# Side-chain requirements for an antibody Fv against a TIGR02647 family protein

The site on this TIGR02647 family protein posed a problem of mixed chemistry. Acidic side chains, amides and hydroxyls lay among a few nonpolar groups, spread over helices and loops. A binder had to cover the nonpolar surface while giving the polar groups either hydrogen-bond partners or continued access to water. All complexes described here were computed models, and the outcomes drawn from them were predictions, not measurements.

Target sequence: MSLTPELVAELEILALFNLDSSQEGLKIHQTAAPKAIAAAQRLFDKELITQNDGGYLTSLGRDAAQHVQTLLTILTVQETA

Starting Fv: VH: QVQLQESGPGLVKPSETLSLTCTVSGFSVSVGFWHWVRQAPGKGLEWLGVIYDGGQTDYNTPFTSRLTISVDTSKNQFSLKLSSVTAADTAVYYCARIGGGTIAHWGQGTLVTVSS VL: EIVLTQSPDFQSVTPKEKVTITCRASQSVYSSLHWYQQKPDQSPKLLIKHASTLQSGIPSRFSGSGSGTDFTLTINSLEAEDAATYYCQQNYGSSYTFGQGTKLEIK

The predicted pose of the binder on its target:
Amino acid sequence: MSLTPELVAELEILALFNLDSSQEGLKIHQTAAPKAIAAAQRLFDKELITQNDGGYLTSLGRDAAQHVQTLLTILTVQETA
Amino acid sequence: QVQLQESGPGLVKPSETLSLTCTVSGFSVSVGFWHWVRQAPGKGLEWLGVIYDGGQTDYNTPFTSRLTISVDTSKNQFSLKLSSVTAADTAVYYCARIGGGTIAHWGQGTLVTVSS
Amino acid sequence: EIVLTQSPDFQSVTPKEKVTITCRASQSVYSSLHWYQQKPDQSPKLLIKHASTLQSGIPSRFSGSGSGTDFTLTINSLEAEDAATYYCQQNYGSSYTFGQGTKLEIK
């Protein structure tokens, strides 16, 4: 198993969501990099977000984003120590 | 297998609220994207709105002031309320599960007539 | 707001001929364009997803093409059972818009 560039782009988007608020959404603007636009489309196709260009996290999307953000926190703590 | 069935009054008076319920079988209403779509006699399909798991909604612009979509997870149902109806709201109303990827399940549709 | 415009509105066709229906979006929907068939008194039925992917159980005479703003549904060798109204539908952004429909009748 490996992290493809496509999966990395999806994880990066999931990492941007504010998990402390269900009222705060995300928008991937039309001027964003093509890889980010495509990754948002794939997240929508997987029903992890509510719109092709962001929107809100679904229940499954929130679970995924929580795991991604927890993992990133763990991995970056060692950089500060 | 997922099944959707619309229910509610077939006749509504002008200025009153049109209220419909979609009963979902074979799948939990708490997961997925749940839509209402209507079709006036002899006309095309018109998307009304969607409710997502988590309770967020998106409504088609002409309906934002009159439309409410809600979910009752205890009954595995989702509902439509359209206020201040006129004859222009006479249509067949469909409930549907239309996902981001490949999912499209439709109810059989129910005719609602707005008549004085 | 994304508007989908289909062409033609109506077409009377002979069995076994090739039929082409077009859908133009007012702005790019990338590949988030889908095609439905609706027969009288029936619910819509998904034919083509993501512009070109044939839905399971749909005859191979149906195909879709296009991306961005211009899309085409093609029926190779029309059969009598294909008489119906066809809709394109997009779900890019926050809306699920339908085209106005194209009615096909058999001569």

Numbering is sequential along each chain. Residues marked heavy or light belong to the antibody, and all others to the target.

In the starting model, heavy Phe33 lay against Phe44, Glu47, Thr50 and Thr58. CDR-H2 followed the target from Thr50 to Ser59, and heavy Arg97 formed a salt bridge with Glu47. The light chain met Ile37, Gln41, Gln51 and Asn52. Each variant was built on and compared with the incumbent, the best design up to that point.

## Glycines and light-chain contacts around the site

Heavy G54R with light G93L made the modelled interface deteriorate sharply. Heavy Gly54 in CDR-H2 had only grazed Ser59, while light Gly93 in CDR-L3 had hydrogen-bonded to Asn52 through its backbone. The variant could not be placed reliably on the target. Either large side chain might have crowded its surroundings or reshaped its loop, but their effects could not be separated.

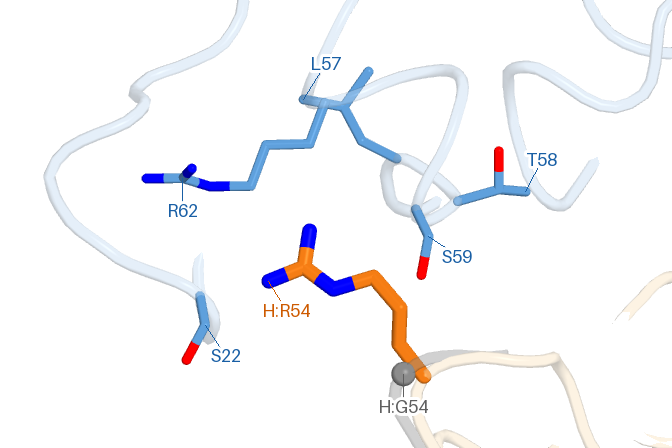
Heavy G54R is shown near target Thr58, Ser59 and Arg62, with the old side chain gray, the new one orange and target residues blue. Each close-up shows one of several predicted models, with close polar atoms joined by dashes; some don't hold up in repeat predictions, and the text doesn't count them.

Light H50Y, in CDR-L2, also caused a large deterioration. The histidine had made only marginal contact with Asp45, yet no dependable binding arrangement emerged with tyrosine. The larger phenol ring may have fitted poorly beside a carboxylate that a compact imidazole could approach.

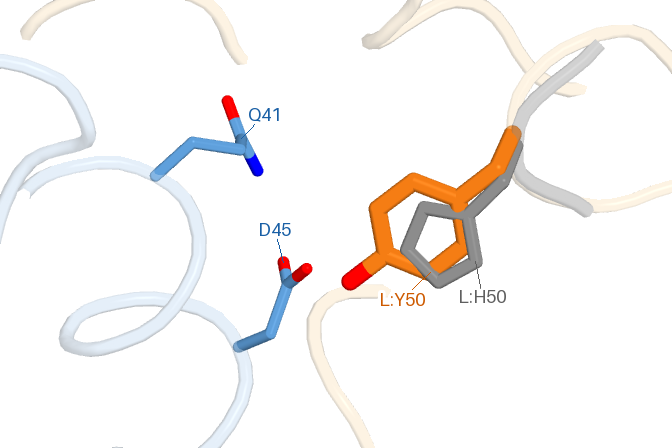
Light H50Y is overlaid on the earlier design's pose beside target Gln41 and Asp45.

With heavy G32L and light Y92R, the modelled interface deteriorated severely. Heavy Gly32 in CDR-H1 had brushed Glu47, and light Tyr92 in CDR-L3 had rested against Asn52. The new complex was too uncertain to assign contacts. Nonpolar bulk near an acid and the loss of an aromatic face were both plausible causes.

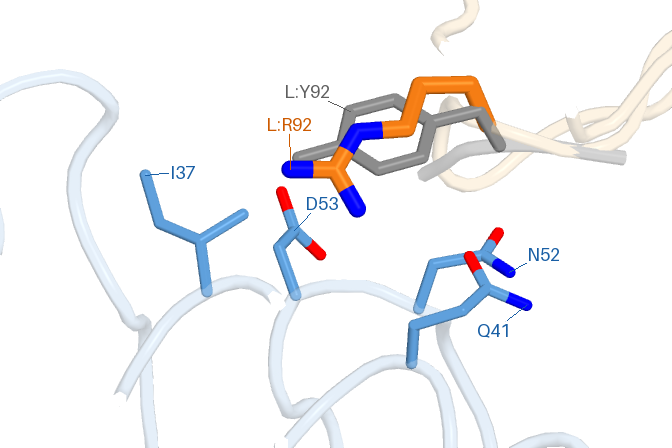
Light Y92R is overlaid on the earlier design's pose among target Ile37, Gln41, Asn52 and Asp53.

## CDR-H2 and the flanking contacts

Heavy G54I improved the modelled interface greatly and was carried forward. Where glycine had scarcely reached Ser59, isoleucine packed against Thr58. Threonine carries a methyl group as well as a hydroxyl, so a branched hydrocarbon probably supplied useful nonpolar contact within this polar stretch. The improvement came despite loss of the backbone hydrogen bond between light Gly93 and Asn52.

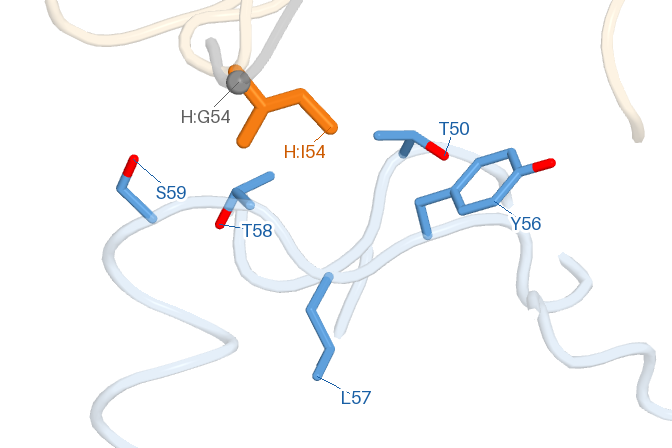
Heavy G54I is shown with target Thr50, Tyr56, Leu57, Thr58 and Ser59.

Heavy I98Q together with light Y30F improved the modelled interface, and this variant became the incumbent. In CDR-H3, heavy Ile98 had packed against Phe44, whereas glutamine only skimmed Phe44 and Glu47. In CDR-L1, light Phe30 kept the tyrosine's contacts with Gln30 and Ile37, suggesting that the ring sufficed for them. The light Gly93 bond to Asn52 returned. With packing lost in one place and a bond gained in another, the contacts gave no clear explanation.

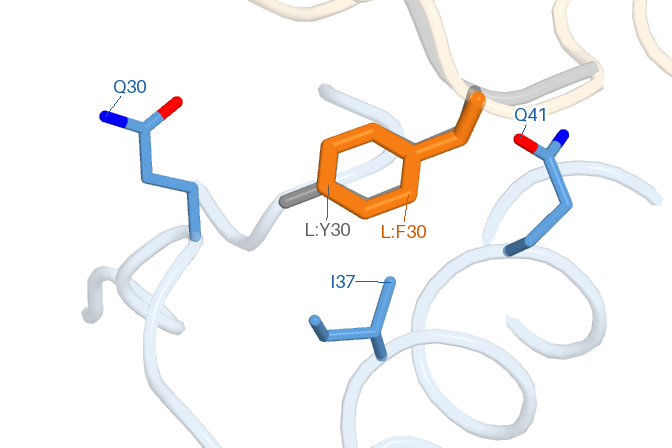
Light Y30F is shown beside target Gln30, Ile37 and Gln41.

After heavy D53N, the modelled interface deteriorated sharply. The aspartate had hydrogen-bonded to both the backbone and the side chain of Ser59, and the asparagine variant had no reliable placement. A carboxylate can accept bonds from a backbone NH and a hydroxyl at once. Asparagine is similar in size but removes the charge and replaces an acceptor with a donor, which probably disrupted that arrangement.

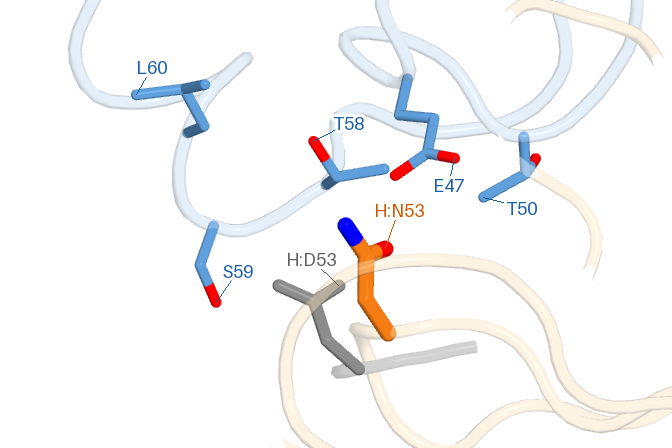
Heavy D53N is overlaid on the earlier design's pose near target Thr58, Ser59 and Leu60.

Heavy Y52S led to a deterioration of the modelled interface. Tyrosine had lain against Thr50 and hydrogen-bonded to its backbone, whereas serine hardly reached it. Heavy Gln56 gained contact with Thr50, but heavy Phe33 lost its packing against Phe44 and light Gly93 lost its bond to Asn52. A hydroxyl on so short a side chain apparently could not replace the reach and surface of the ring.

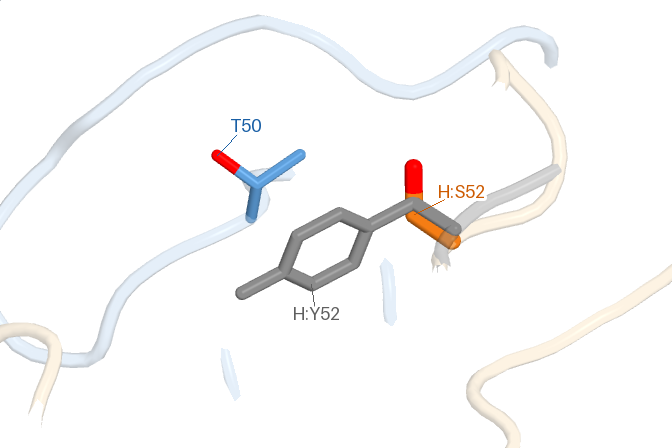
Heavy Y52S is shown next to target Thr50.

The heavy F33V/Y52N/D53L variant deteriorated greatly, and its position on the target remained unresolved. It removed the ring that spanned Phe44, Glu47, Thr50 and Thr58, the tyrosine on Thr50 and the carboxylate bonded to Ser59. Given the result for heavy D53N, losing the aspartate might have been enough, so the cost of heavy F33V itself was unknown.

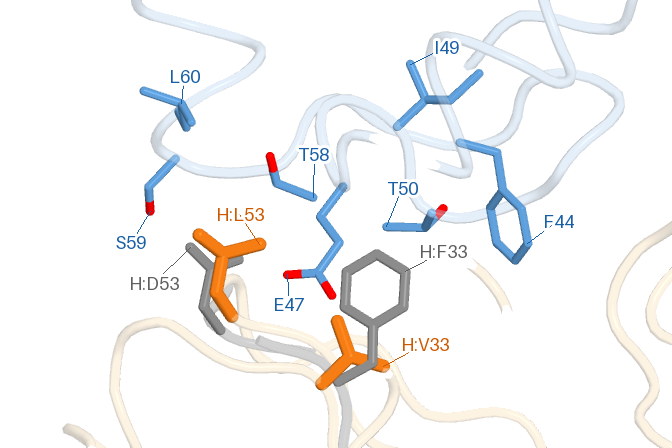
Heavy F33V/D53L is overlaid on the earlier design's pose with target Phe44, Glu47, Thr50, Thr58 and Ser59.

Combining heavy Q56D with light F30W produced a large deterioration. Heavy Gln56 had rested on Tyr56, which the shorter, charged aspartate only grazed. Light Trp30 retained contact with Ile37 but lost the contact that phenylalanine had made with Gln30. Packing thus thinned in two separate places, and either loss could have contributed.

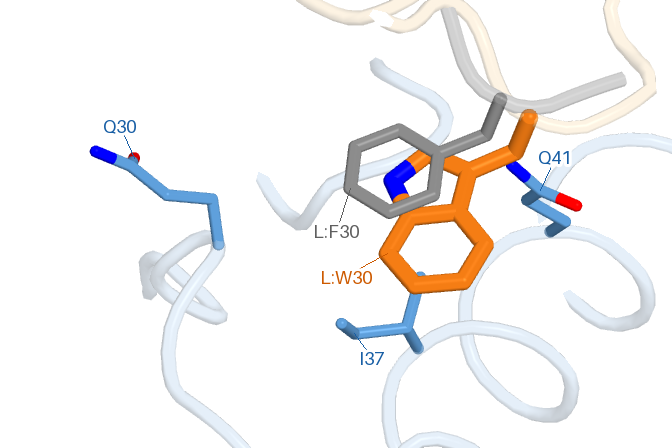
Light F30W is shown with target Gln30, Ile37 and Gln41.

## CDR-H3 and the surface from Phe44 to Glu47

Heavy V31G/G100S made the modelled interface deteriorate severely. Heavy Val31 in CDR-H1 had no persistent target contact, and its replacement merely brushed Glu47. Heavy Ser100, like the glycine before it, lay at the fringe of Asp45. These contacts did not explain the result, although adding or removing glycine can alter the conformations a loop prefers.

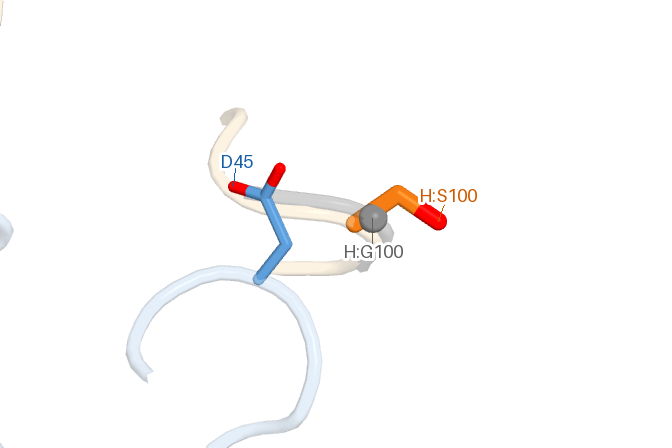
Heavy G100S is shown beside target Asp45.

Heavy Q98L with light F30Y/S95I improved the modelled interface, and all three substitutions passed into the incumbent. Heavy Leu98 packed against Phe44, a nonpolar partner that glutamine had only skimmed. Light Tyr30 kept the contacts with Gln30 and Ile37, while light position 95 in CDR-L3 had no lasting target contact as either serine or isoleucine.

Elsewhere, heavy Asp53 gained packing against Thr58, light Tyr92 reached Gln41, and the heavy Gly100 backbone hydrogen-bonded to Glu47. The heavy Arg97 salt bridge disappeared, as did the hydrogen bonds of heavy Tyr52 to Thr50 and light Gly93 to Asn52. Leucine against the aromatic ring was a plausible contributor, but no single substitution could be credited.

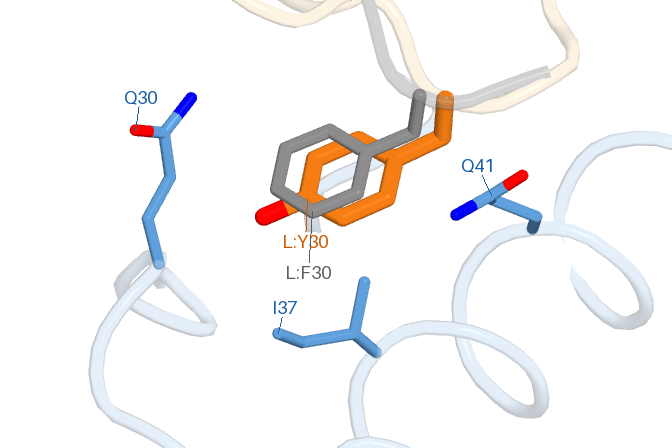
Light F30Y is shown near target Gln30, Ile37 and Gln41.

With heavy L98Q/G99H/G100K, the modelled interface deteriorated. Glutamine gave up the packing on Phe44, and histidine, like the glycine it replaced, only brushed Glu47. Heavy Lys100 lost the backbone bond to Glu47 and made just glancing contact with Asp45 and Glu47, so the added positive charge yielded no salt bridge. Packing of heavy Asp53 on Thr58 and light Tyr30 on Gln30 was also lost.

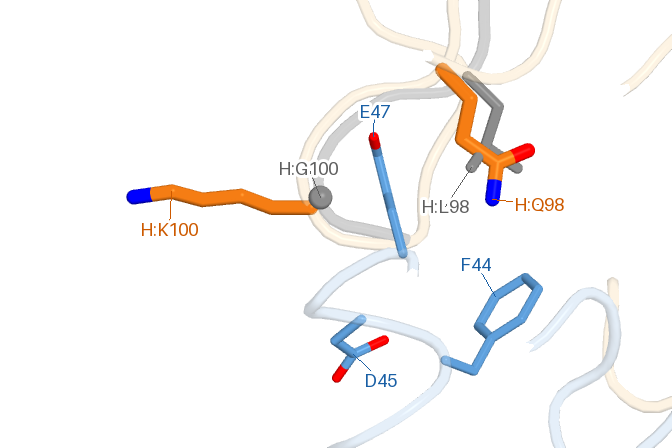
Heavy L98Q/G100K is shown with target Phe44, Asp45 and Glu47.

Heavy I54G/G100S brought a sharp deterioration. Removing the isoleucine abolished its packing against Thr58, and heavy Ser100 exchanged the backbone bond to Glu47 for marginal contact with Asp45. The heavy Arg97 salt bridge re-formed without compensating. The result agreed with the earlier gain from heavy G54I alone, although the serine may have added to the damage.

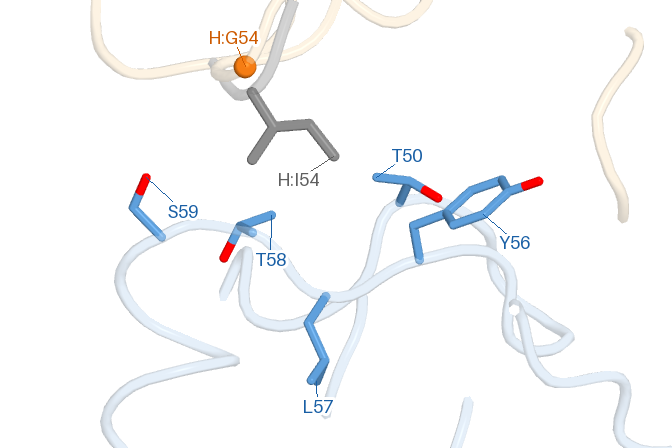
Heavy I54G is shown near target Thr50, Tyr56, Thr58 and Ser59.

## Contacts along the stretch from Gln41 to Asp53

Light Y92A caused the modelled interface to deteriorate. The tyrosine had spread across Gln41, Asn52 and Asp53, whereas alanine retained only faint contact with the latter two. Aromatic rings can lie against the flat amide groups of glutamine and asparagine, and a methyl group probably covered too little of this surface.

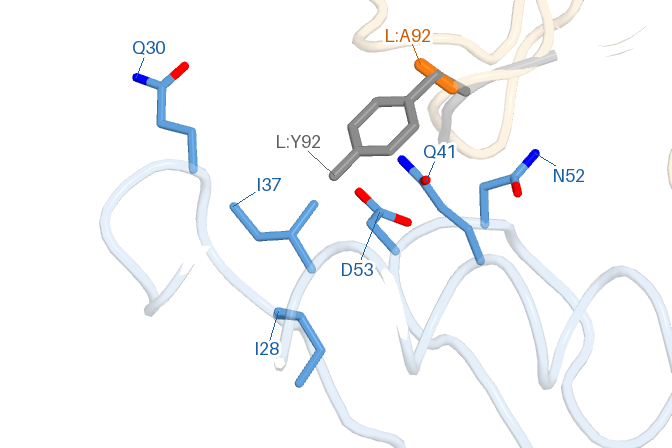
Light Y92A is shown among target Ile37, Gln41, Asn52 and Asp53.

Under heavy G101R, the modelled interface deteriorated greatly. This CDR-H3 glycine had lightly touched Phe44 and Asp45. Arginine formed a backbone-to-backbone hydrogen bond with Asp45, bonded to the Lys46 backbone and packed against Lys46, and the heavy Arg97 salt bridge returned. However, heavy Leu98 lost its packing on Phe44 and heavy Gly100 its bond to Glu47. The new contacts seemed to come at the expense of a better seating of the loop.

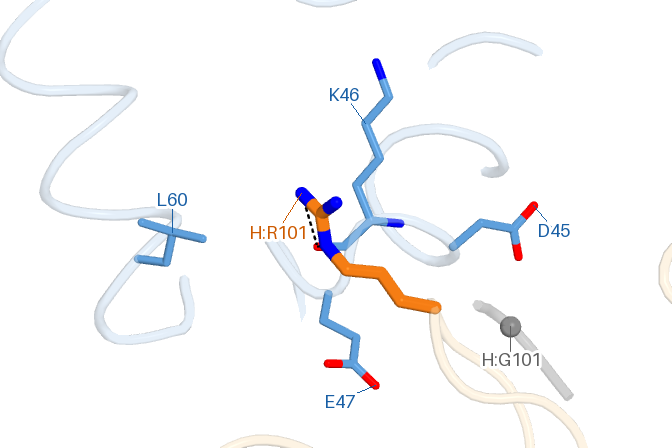
Heavy G101R is shown with target Asp45, Lys46, Glu47 and Leu60, with the old binder overlaid on the new pose.

Heavy Y52N resulted in a large deterioration of the modelled interface. Asparagine still packed against Thr50, but heavy Asp53 lost its packing on Thr58, heavy Gly100 its bond to Glu47 and light Tyr30 its packing on Gln30. The heavy Arg97 salt bridge again reappeared. Together with heavy Y52S, this suggested that the tyrosine ring helped position the binder beyond its immediate contact.

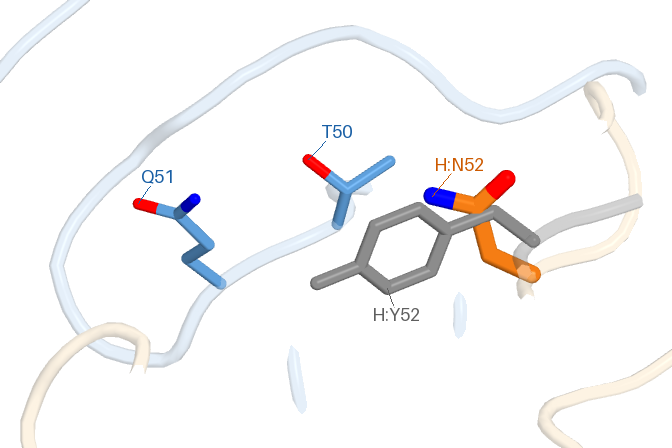
Heavy Y52N is shown beside target Thr50 and Gln51.

## The interface as a whole

The best design was the variant made by heavy Q98L with light F30Y/S95I. It differed from the start by heavy G54I/I98L and light S95I. Its modelled interface was greatly improved over the starting one, although it was predicted with only moderate confidence.

Final Fv: VH: QVQLQESGPGLVKPSETLSLTCTVSGFSVSVGFWHWVRQAPGKGLEWLGVIYDIGQTDYNTPFTSRLTISVDTSKNQFSLKLSSVTAADTAVYYCARLGGGTIAHWGQGTLVTVSS VL: EIVLTQSPDFQSVTPKEKVTITCRASQSVYSSLHWYQQKPDQSPKLLIKHASTLQSGIPSRFSGSGSGTDFTLTINSLEAEDAATYYCQQNYGSIYTFGQGTKLEIK

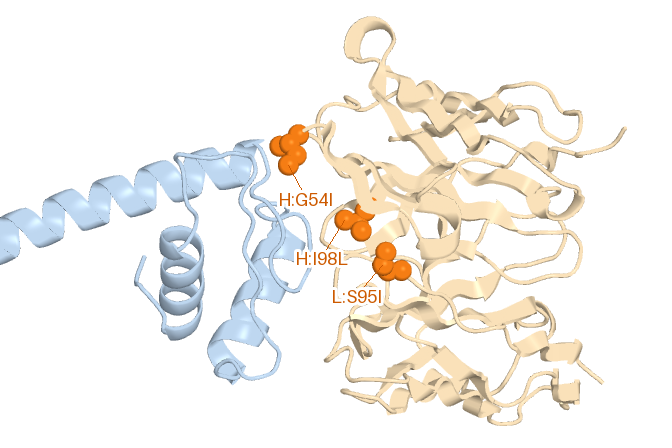
The final complex is shown with the target pale blue, the binder pale orange and the side chains that differ from the start as orange spheres.

The predictions most clearly favored three features of CDR-H2: tyrosine at heavy 52 against Thr50, aspartate at heavy 53 bonded to Ser59, and a branched nonpolar side chain, isoleucine, at heavy 54 against Thr58. Single substitutions also supported light Tyr92 across Gln41, Asn52 and Asp53, and light His50, which packed against and hydrogen-bonded to Asp45 in the final model. Less certain, because they were changed only in combination, were heavy Phe33 among Phe44, Thr50 and Thr58, heavy Gln56 on Tyr56, heavy Leu98 on Phe44, and tyrosine or phenylalanine at light 30 over Gln30 and Ile37.

The predictions favored keeping glycine at heavy 101 and, more tentatively, at heavy 100. They disfavored shrinking heavy Tyr52 or light Tyr92, neutralizing heavy Asp53, and adding long basic side chains to CDR-H3, even beside Asp45 and Glu47. A salt bridge to Glu47 appeared in several poorer variants and was absent from the best. For all its acidic groups, the modelled site preferred close packing and well-placed hydrogen bonds to added positive charge.